Substitutions in a minibinder against desulfoferrodoxin

The starting design is a 92-residue minibinder modelled against desulfoferrodoxin from an Anaerolineae bacterium. Its second strand pairs with a target strand, and its first helix lies alongside. All structures and binding outcomes here are computed, and none has been tested experimentally.

Target sequence: MEELFKKVNRVQDPTNLQGLEVKHAPVFRLPEVVKAGEPFTLKVTIGQTPHGMEGKHHIEWLDLYAGEVFLAHILFSPVLPRAEVEVPLVLDESTTLRARSLCNLHGVWEGTREVVVQ

Starting binder sequence: QRVRVPVSAYAQARLREEIKRAMRELKRRILERRGEDAPVLLIVLFPGALSKDPDVGALEVDAYGLNEEDVRELREVLRELRRRGEEVDRRR

In silico complex, binder last:
Amino acid sequence: MEELFKKVNRVQDPTNLQGLEVKHAPVFRLPEVVKAGEPFTLKVTIGQTPHGMEGKHHIEWLDLYAGEVFLAHILFSPVLPRAEVEVPLVLDESTTLRARSLCNLHGVWEGTREVVVQ
Amino acid sequence: QRVRVPVSAYAQARLREEIKRAMRELKRRILERRGEDAPVLLIVLFPGALSKDPDVGALEVDAYGLNEEDVRELREVLRELRRRGEEVDRRR
């Protein structure tokens, strides 16, 4: 538990999630084709299915980046919100999307997704 | 409820952690006032963050579950962050 809060926890192999990664890895959903300058919807879910949101154990926040550019800071209350969000984005060039989320018991988790922009 | 104030891309980068702390503190105050199970979601967005012009930008909050008092407090927080951004821009 304390070790999990000493660093950003990173998904080792996104095609084979293990242990705590199953509930904490950010999972990205976006259109197969992303065209420069055209808005699209990015969906981010914390975990393979949304992480639980109980008062004693829940996702507190989610940060989103495109490359080094900070895009969003998303704050959840416990209980009724699901551990997922949809945000509109416009990208002009290919980039790596990065998400970091805080679980109040299991620390900060980071996942990435390469996006090819046409 | 969406609330938007101008904050340059330059100032956003310099103030990122201050903005995050202010929003987390706002959520904490709302929950303290309304109960820990109040259904609050704050989506803090940085429109124009990918612009190549560092003088362009905004701070936008897409907020859910806020009552009238909460929205007034959100607007006050955003006004202060705008003022901080203008101060950062002046010292540039």
């Amino acid at each position: 538990m304390e070790e999990l809060f000493k660093k950003v926890n990173r998904v080792q192999d996104p095609t084979n999630l293990q242990g705590l990664e199953v509930k904490h890895a950010p999972v990205f959903r976006l259109p197969e084709v992303v065209k420069a300058g055209e808005p699209f919807t990015l969906k981010v879910t914390i975990g393979q299915t949304p992480h639980g949101m109980e008062g004693k154990h829940h996702i507190e926040w989610l940060d989103l980046y495109a490359g080094e550019v900070f895009l969003a800071h998303i704050l959840f209350s416990p209980v009724l919100p699901r551990a997922e969000v949809e945000v509109p984005l416009v990208l002009d060039e290919s980039t790596t999307l990065r998400a970091r989320s805080l679980c109040n018991l299991h620390g900060v988790w980071e996942g990435t997704r390469e996006v090819v922009v046409q | 409820q969406r609330v938007r104030v101008p904050v340059s891309a330059y100032a956003q980068a310099r103030l990122r952690e201050e903005i995050k702390r202010a929003m987390r503190e706002l959520k904490r105050r709302i929950l303290e006032r309304r109960g820990e199970d109040a259904p609050v979601l704050l989506i803090v967005l940085f429109p124009g963050a990918l612009s190549k012009d560092p003088d362009v930008g905004a701070l936008e909050v897409d907020a859910y579950g806020l009552n009238e008092e909460d929205v007034r407090e959100l607007r006050e927080v955003l006004r202060e962050l705008r003022r901080r951004g203008e101060e950062v821009d002046r010292r540039r």

Binder Val40, Leu42, Val44 and Phe46 form backbone hydrogen bonds with target Ser77, Leu75, His73 and Leu71, respectively. From the binder helix, Arg16, Lys20, Arg24 and Lys27 reach across this surface, and Lys20 makes a salt bridge with target Asp63. Below, residues numbered up to 50 belong to the binder and those from 60 onward to the target. Each variant is made from, and compared with, the best design so far, called the parent sequence.

Following Lys20His, the complex is predicted to be much less stable, and no reliable pose emerges. The helix lysine pairs with target Asp63 and lies against Phe70 and His73. Histidine is shorter and mostly uncharged, so it probably cannot make that ion pair, and its rigid ring may fit poorly between the target's rings. The parent stays.

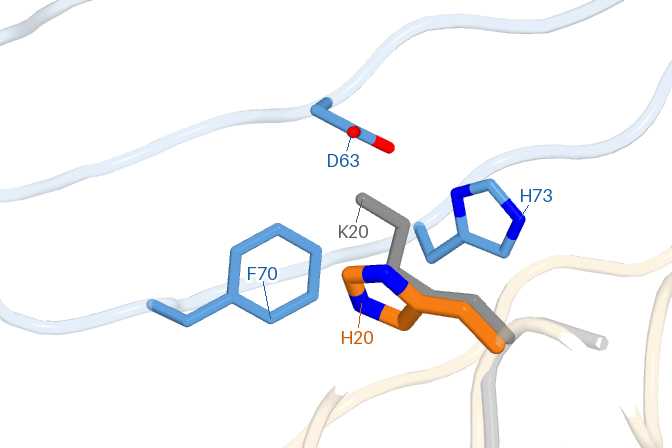
Lys20His near target Asp63, Phe70 and His73, with the old side chain in gray, the new one in orange and target residues in blue. The close-ups each come from a single predicted structure, whose polar contacts are dashed; some don't hold up in repeat predictions, and the text doesn't count them.

In simulations, the Lys20Glu/Phe46Tyr variant binds far less favorably than the parent sequence, with no dependable placement on the target. Glutamate would bring negative charge toward Asp63, while tyrosine adds a hydroxyl to a strand residue that rests on Phe70, Leu71 and Ala72. Either could be responsible, and neither is kept.

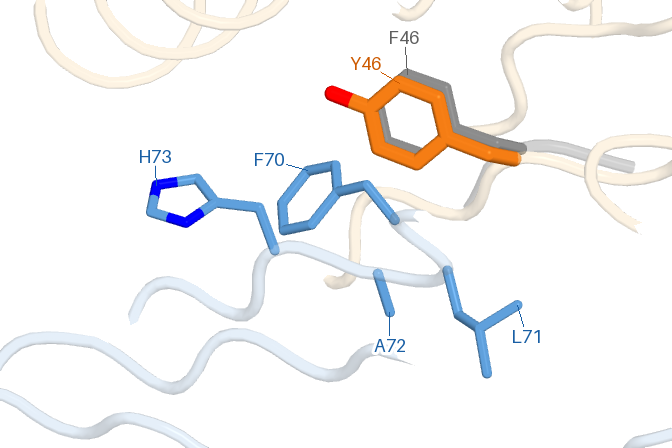
Phe46Tyr with target Phe70, Leu71, Ala72 and His73.

Lys20Glu/Leu31Asp appears strongly unfavorable to predicted binding, and the pose is again uncertain. Leu31, further along the helix, only grazes target Ser77 in the parent, which is retained. The recurrence of Glu20 makes repulsion from Asp63 a reasonable suspect, although that substitution is never tested alone.

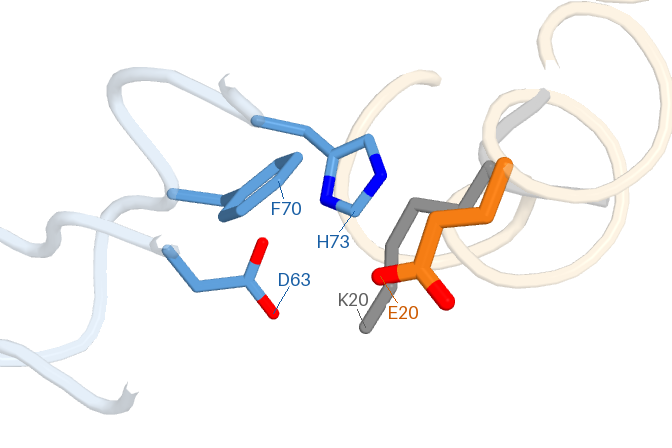
Lys20Glu with target Asp63, Phe70 and His73.

Predicted binding by the Val44Asn/Pro47Glu variant far surpasses that of the parent sequence. Asn44 keeps valine's strand pairing and packing with His73 and adds a side-chain hydrogen bond to that residue's backbone, while Phe46 loses contact with Ala72. Neither residue at position 47 touches the target steadily, but replacing proline restores a backbone NH and may regularize the binder strand. The credit cannot be divided, and both substitutions enter the parent.

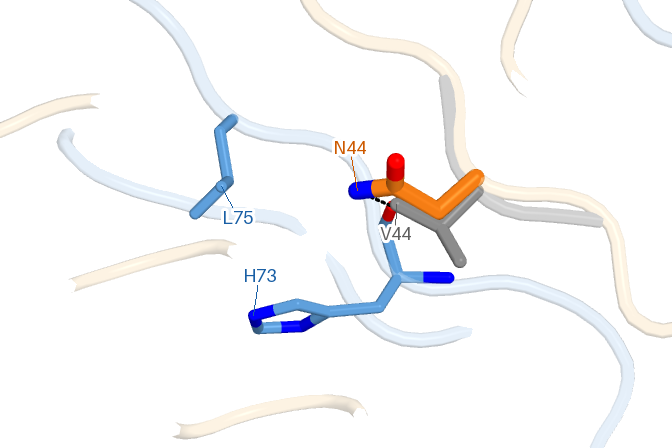
Val44Asn with target His73 and Leu75.

Following Lys20Val/Asn44Ile, the modelled complex is more stable. Val20 still touches Phe70 and His73 but gives up the salt bridge to Asp63. Ile44 trades asparagine's extra hydrogen bond for packing that extends to Leu75, a natural match for a hydrophobic side chain that favors strands. Elsewhere, Arg16 and Arg24 gain hydrogen bonds to Tyr65 and His73, respectively, and Lys27 stops packing against Phe76. This variant becomes the parent and shows that the salt bridge is dispensable in this setting.

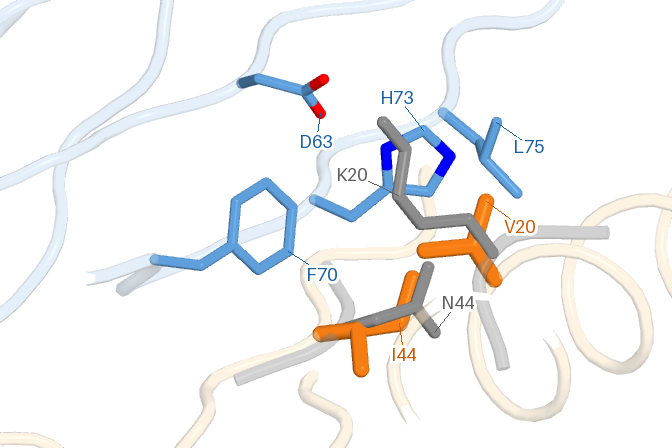
Asn44Ile and Lys20Val with target Asp63, Phe70, His73 and Leu75.

The Leu31Phe/Ile43Met variant is computed to bind less favorably than the parent sequence. Phe31 gains contact with Ser77, but on the strand Met43 keeps only Ile74 of isoleucine's two partners, Ile74 and Val85. Ile44 also parts from Leu75, and Leu45 from Val87. Flexible methionine may support the strand's packing less well than branched isoleucine, though its effect is not isolated. Both substitutions are dropped.

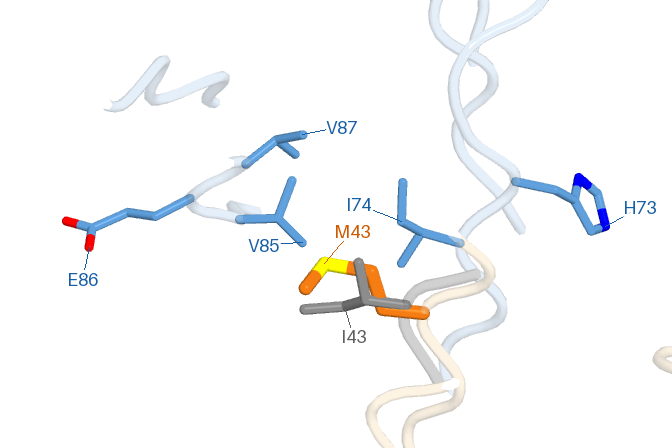
Ile43Met with target His73, Ile74, Val85, Glu86 and Val87.

It seems that Met23Ile/Leu42Asp is very unfavorable to modelled binding, leaving no credible pose. Met23 in the helix only brushes Leu75, whereas Leu42 both packs against it and pairs with its backbone. Aspartate is a poor strand former and would set a charge against a hydrophobic side chain, making it the likelier cause. The parent is unchanged.

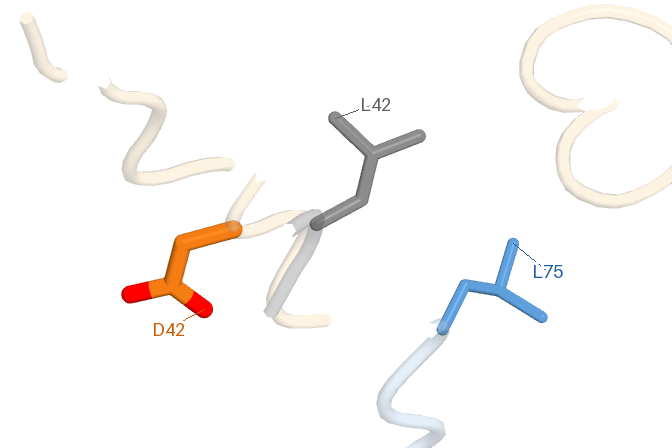
Leu42Asp beside target Leu75, with the variant superimposed on the earlier design's pose.

Binding by the Leu45Ile/Phe46Glu variant is predicted to trail far behind that of the parent sequence. Leu45 packs against Val87 and Pro88, while Ile45 merely skims Leu71 and Ala72. Glu46 preserves the backbone pairing and the Phe70 contact but no longer packs on Leu71. Val20 loses Phe70, and the Arg16 and Arg24 hydrogen bonds disappear. Reduced hydrophobic cover at this end of the strand plausibly explains the decline, and the variant is set aside.

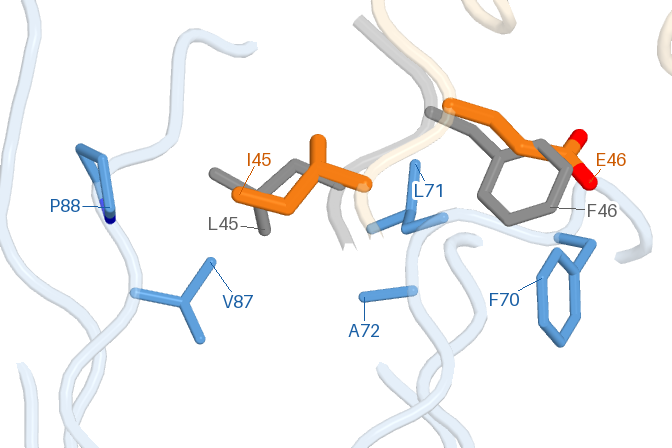
Leu45Ile and Phe46Glu with target Phe70, Leu71, Ala72, Val87 and Pro88.

Following Asp37Phe/Ile44Gln, the complex is expected to be less stable. Phe37 gives a binder loop a new contact with Val79. Gln44 holds the backbone pairing with His73 but loses isoleucine's packing against both His73 and Leu75. Since asparagine does pack at this position, the difficulty may be glutamine's fit more than polarity itself, and Phe37 could also contribute. Neither substitution is adopted.

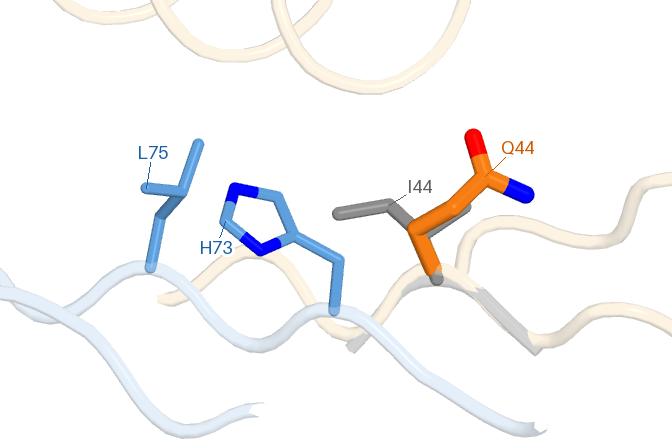
Ile44Gln with target His73 and Leu75.

In simulations, the Lys27Arg variant binds about as favorably as the parent sequence. Both long, positive side chains reach from the helix to pack on Leu75 and donate a hydrogen bond to the Phe76 backbone. The contact with Ser77 and the bond between Arg16 and Tyr65 are lost at little apparent cost. Lysine stays.

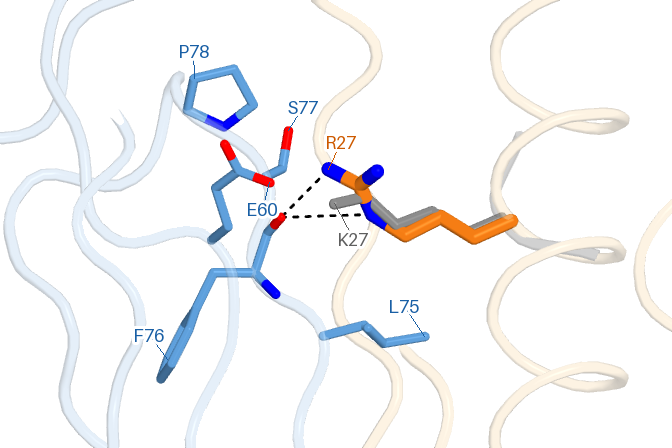
Lys27Arg with target Glu60, Leu75, Phe76, Ser77 and Pro78.

Phe46Met, placed in the parent sequence, appears unfavorable to predicted binding. Methionine keeps the packing against Phe70 and Leu71 and the backbone pairing, although Ile44 loses Leu75. A flat aromatic ring may cover this patch more fully than a flexible chain, so Phe46 remains.

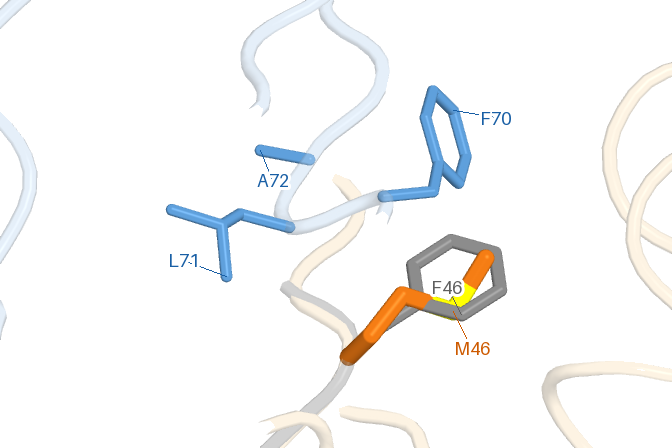
Phe46Met with target Phe70, Leu71 and Ala72.

Computed binding by the Phe46Ile variant falls far short of that of the parent sequence. The same target residues are touched and the backbone pairing survives, so the contacts do not explain the drop. Together with methionine, this suggests that the site depends on phenylalanine's size or shape as well as its hydrophobicity. The parent is kept.

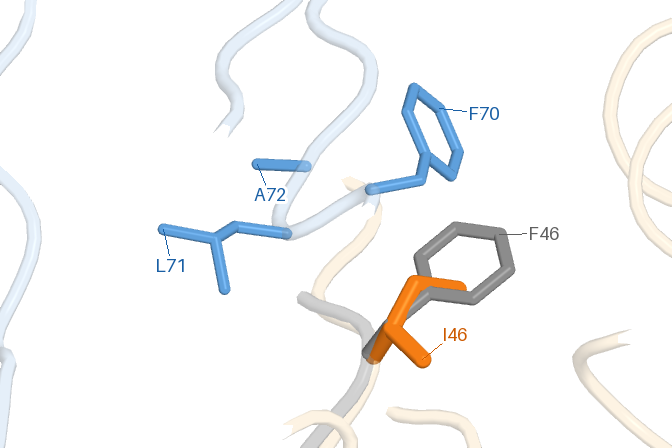
Phe46Ile with target Phe70, Leu71 and Ala72.

Following Val20Lys, the complex is predicted to be more stable. Lysine restores the salt bridge to Asp63 while its hydrocarbon stem maintains the packing against Phe70 and His73. Leu31 gains contact with Ser77, and the Arg16 and Arg24 hydrogen bonds are lost. This variant becomes the parent. It differs from the earlier Lys20, Asn44 design only at position 44, so the gain from Lys20Val/Asn44Ile can now be assigned to isoleucine.

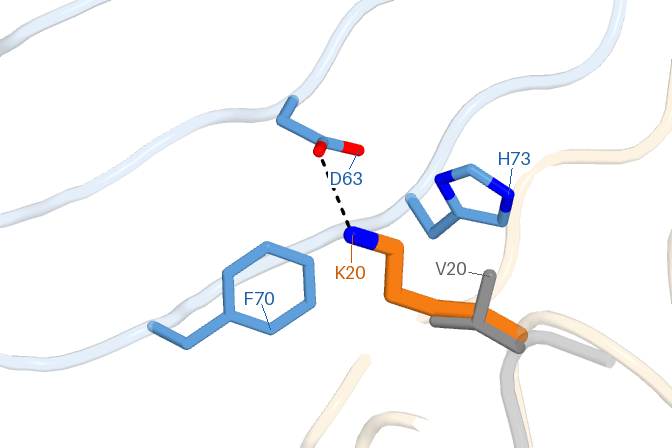
Val20Lys with target Asp63, Phe70 and His73.

The Arg24Glu/Glu47Pro variant binds much less favorably in simulations than the parent sequence. Glu24 keeps arginine's contact with Leu75 and adds a hydrogen bond to His73, and position 47 still has no steady target partner. Pro39 gains Leu80, but Leu45 loses Pro88 and Leu50 loses Ala66. Returning proline to the strand may distort the neighboring segment, though the charge reversal in the helix could matter too. Neither change is carried forward.

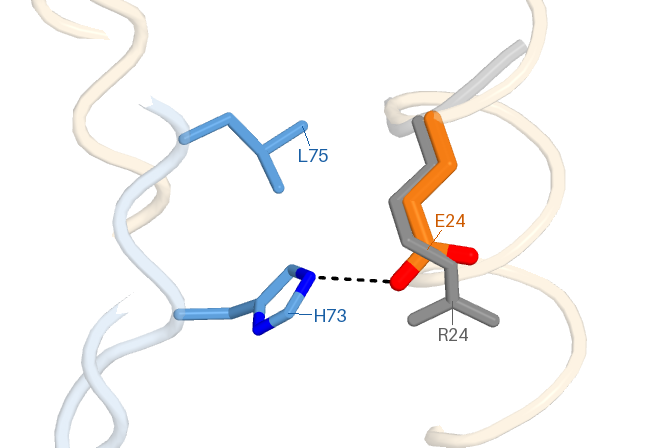
Arg24Glu with target His73 and Leu75.

Leu42Asp/Leu50Met seems highly unfavorable to predicted binding. Asp42 loses the backbone pairing with Leu75 and scarcely touches it. Leu50, in the loop after the strand, sits against Ala66, Val69 and Leu71, whereas Met50 only grazes Val90. Leu31 and Ala38 also release Ser77, and Asp37 leaves Val79. The interface thus loosens at both ends. This second decline with Asp42 adds to the suspicion against it, and the parent stands.

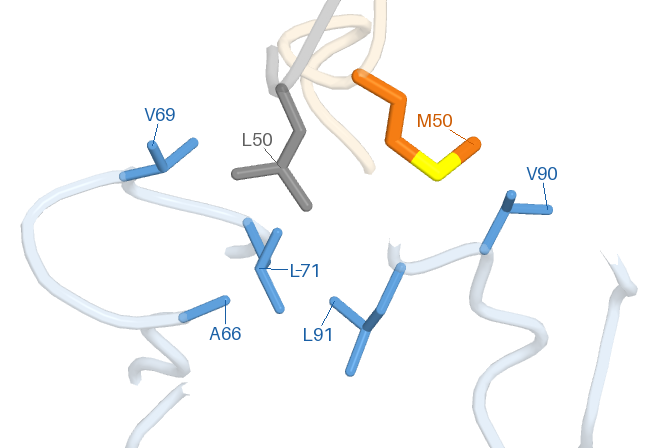
Leu50Met with target Ala66, Val69, Leu71, Val90 and Leu91.

Binding by the Arg16Phe/Ala49Val variant is expected to be far weaker than that of the parent sequence. Phe16 packs on Phe70 as arginine does, and Val49 turns a glancing loop contact into packing against Val69. However, Lys20 loses Phe70, Leu31 loses Ser77 and Leu45 loses Pro88. Added bulk near Val69 and Phe70 may shift the binder, but the two effects cannot be separated. Both substitutions are discarded.

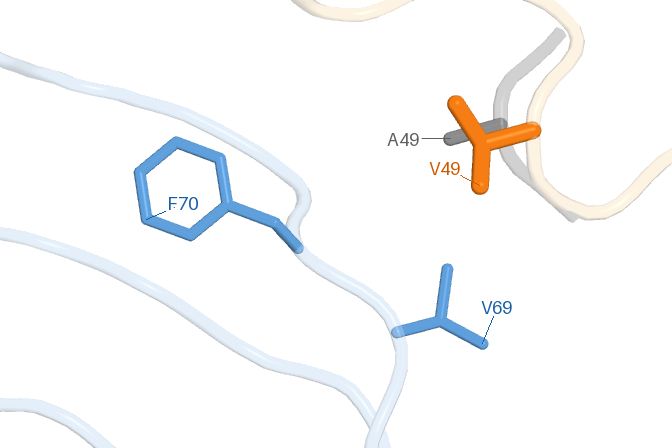
Ala49Val with target Val69 and Phe70.

The best design overall is the parent obtained with Val20Lys, which differs from the start by Val44Ile/Pro47Glu. Its interface is modelled with confidence, and its predicted binding is far better than that of the starting design.

Final binder sequence: QRVRVPVSAYAQARLREEIKRAMRELKRRILERRGEDAPVLLIILFEGALSKDPDVGALEVDAYGLNEEDVRELREVLRELRRRGEEVDRRR

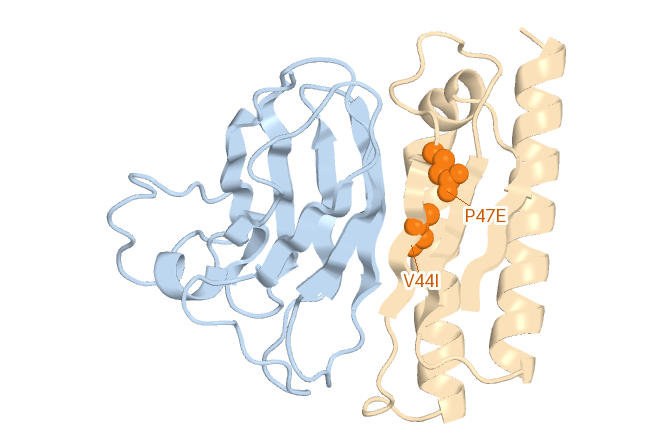
The whole final complex, with the target in pale blue, the binder in pale orange and the side chains that differ from the start as orange spheres.

For this target, the predictions favor a binder strand that pairs with the backbone from Leu71 to Ser77 and covers the neighboring surface with well-fitted hydrophobic side chains. Isoleucine at binder position 44 spans target His73 and Leu75, and phenylalanine at 46 outperforms methionine and isoleucine against Phe70 and Leu71. Leu42 on Leu75, Ile43 on Ile74 and Val85, Leu45 on Pro88, and Leu50 on Ala66, Val69 and Leu71 complete the cover, although these are only varied in paired substitutions. In the helix, the predictions prefer lysine at 20, where it reaches Asp63 and packs on Phe70 and His73, and accept lysine or arginine at 27 to meet the Phe76 backbone.

The predictions argue against histidine at 20 and, less directly, against acidic residues at 20, 42 and 46, proline at 47, and Arg16Phe/Ala49Val's extra bulk. New peripheral contacts do not rescue the variants that lose packing along the paired strand.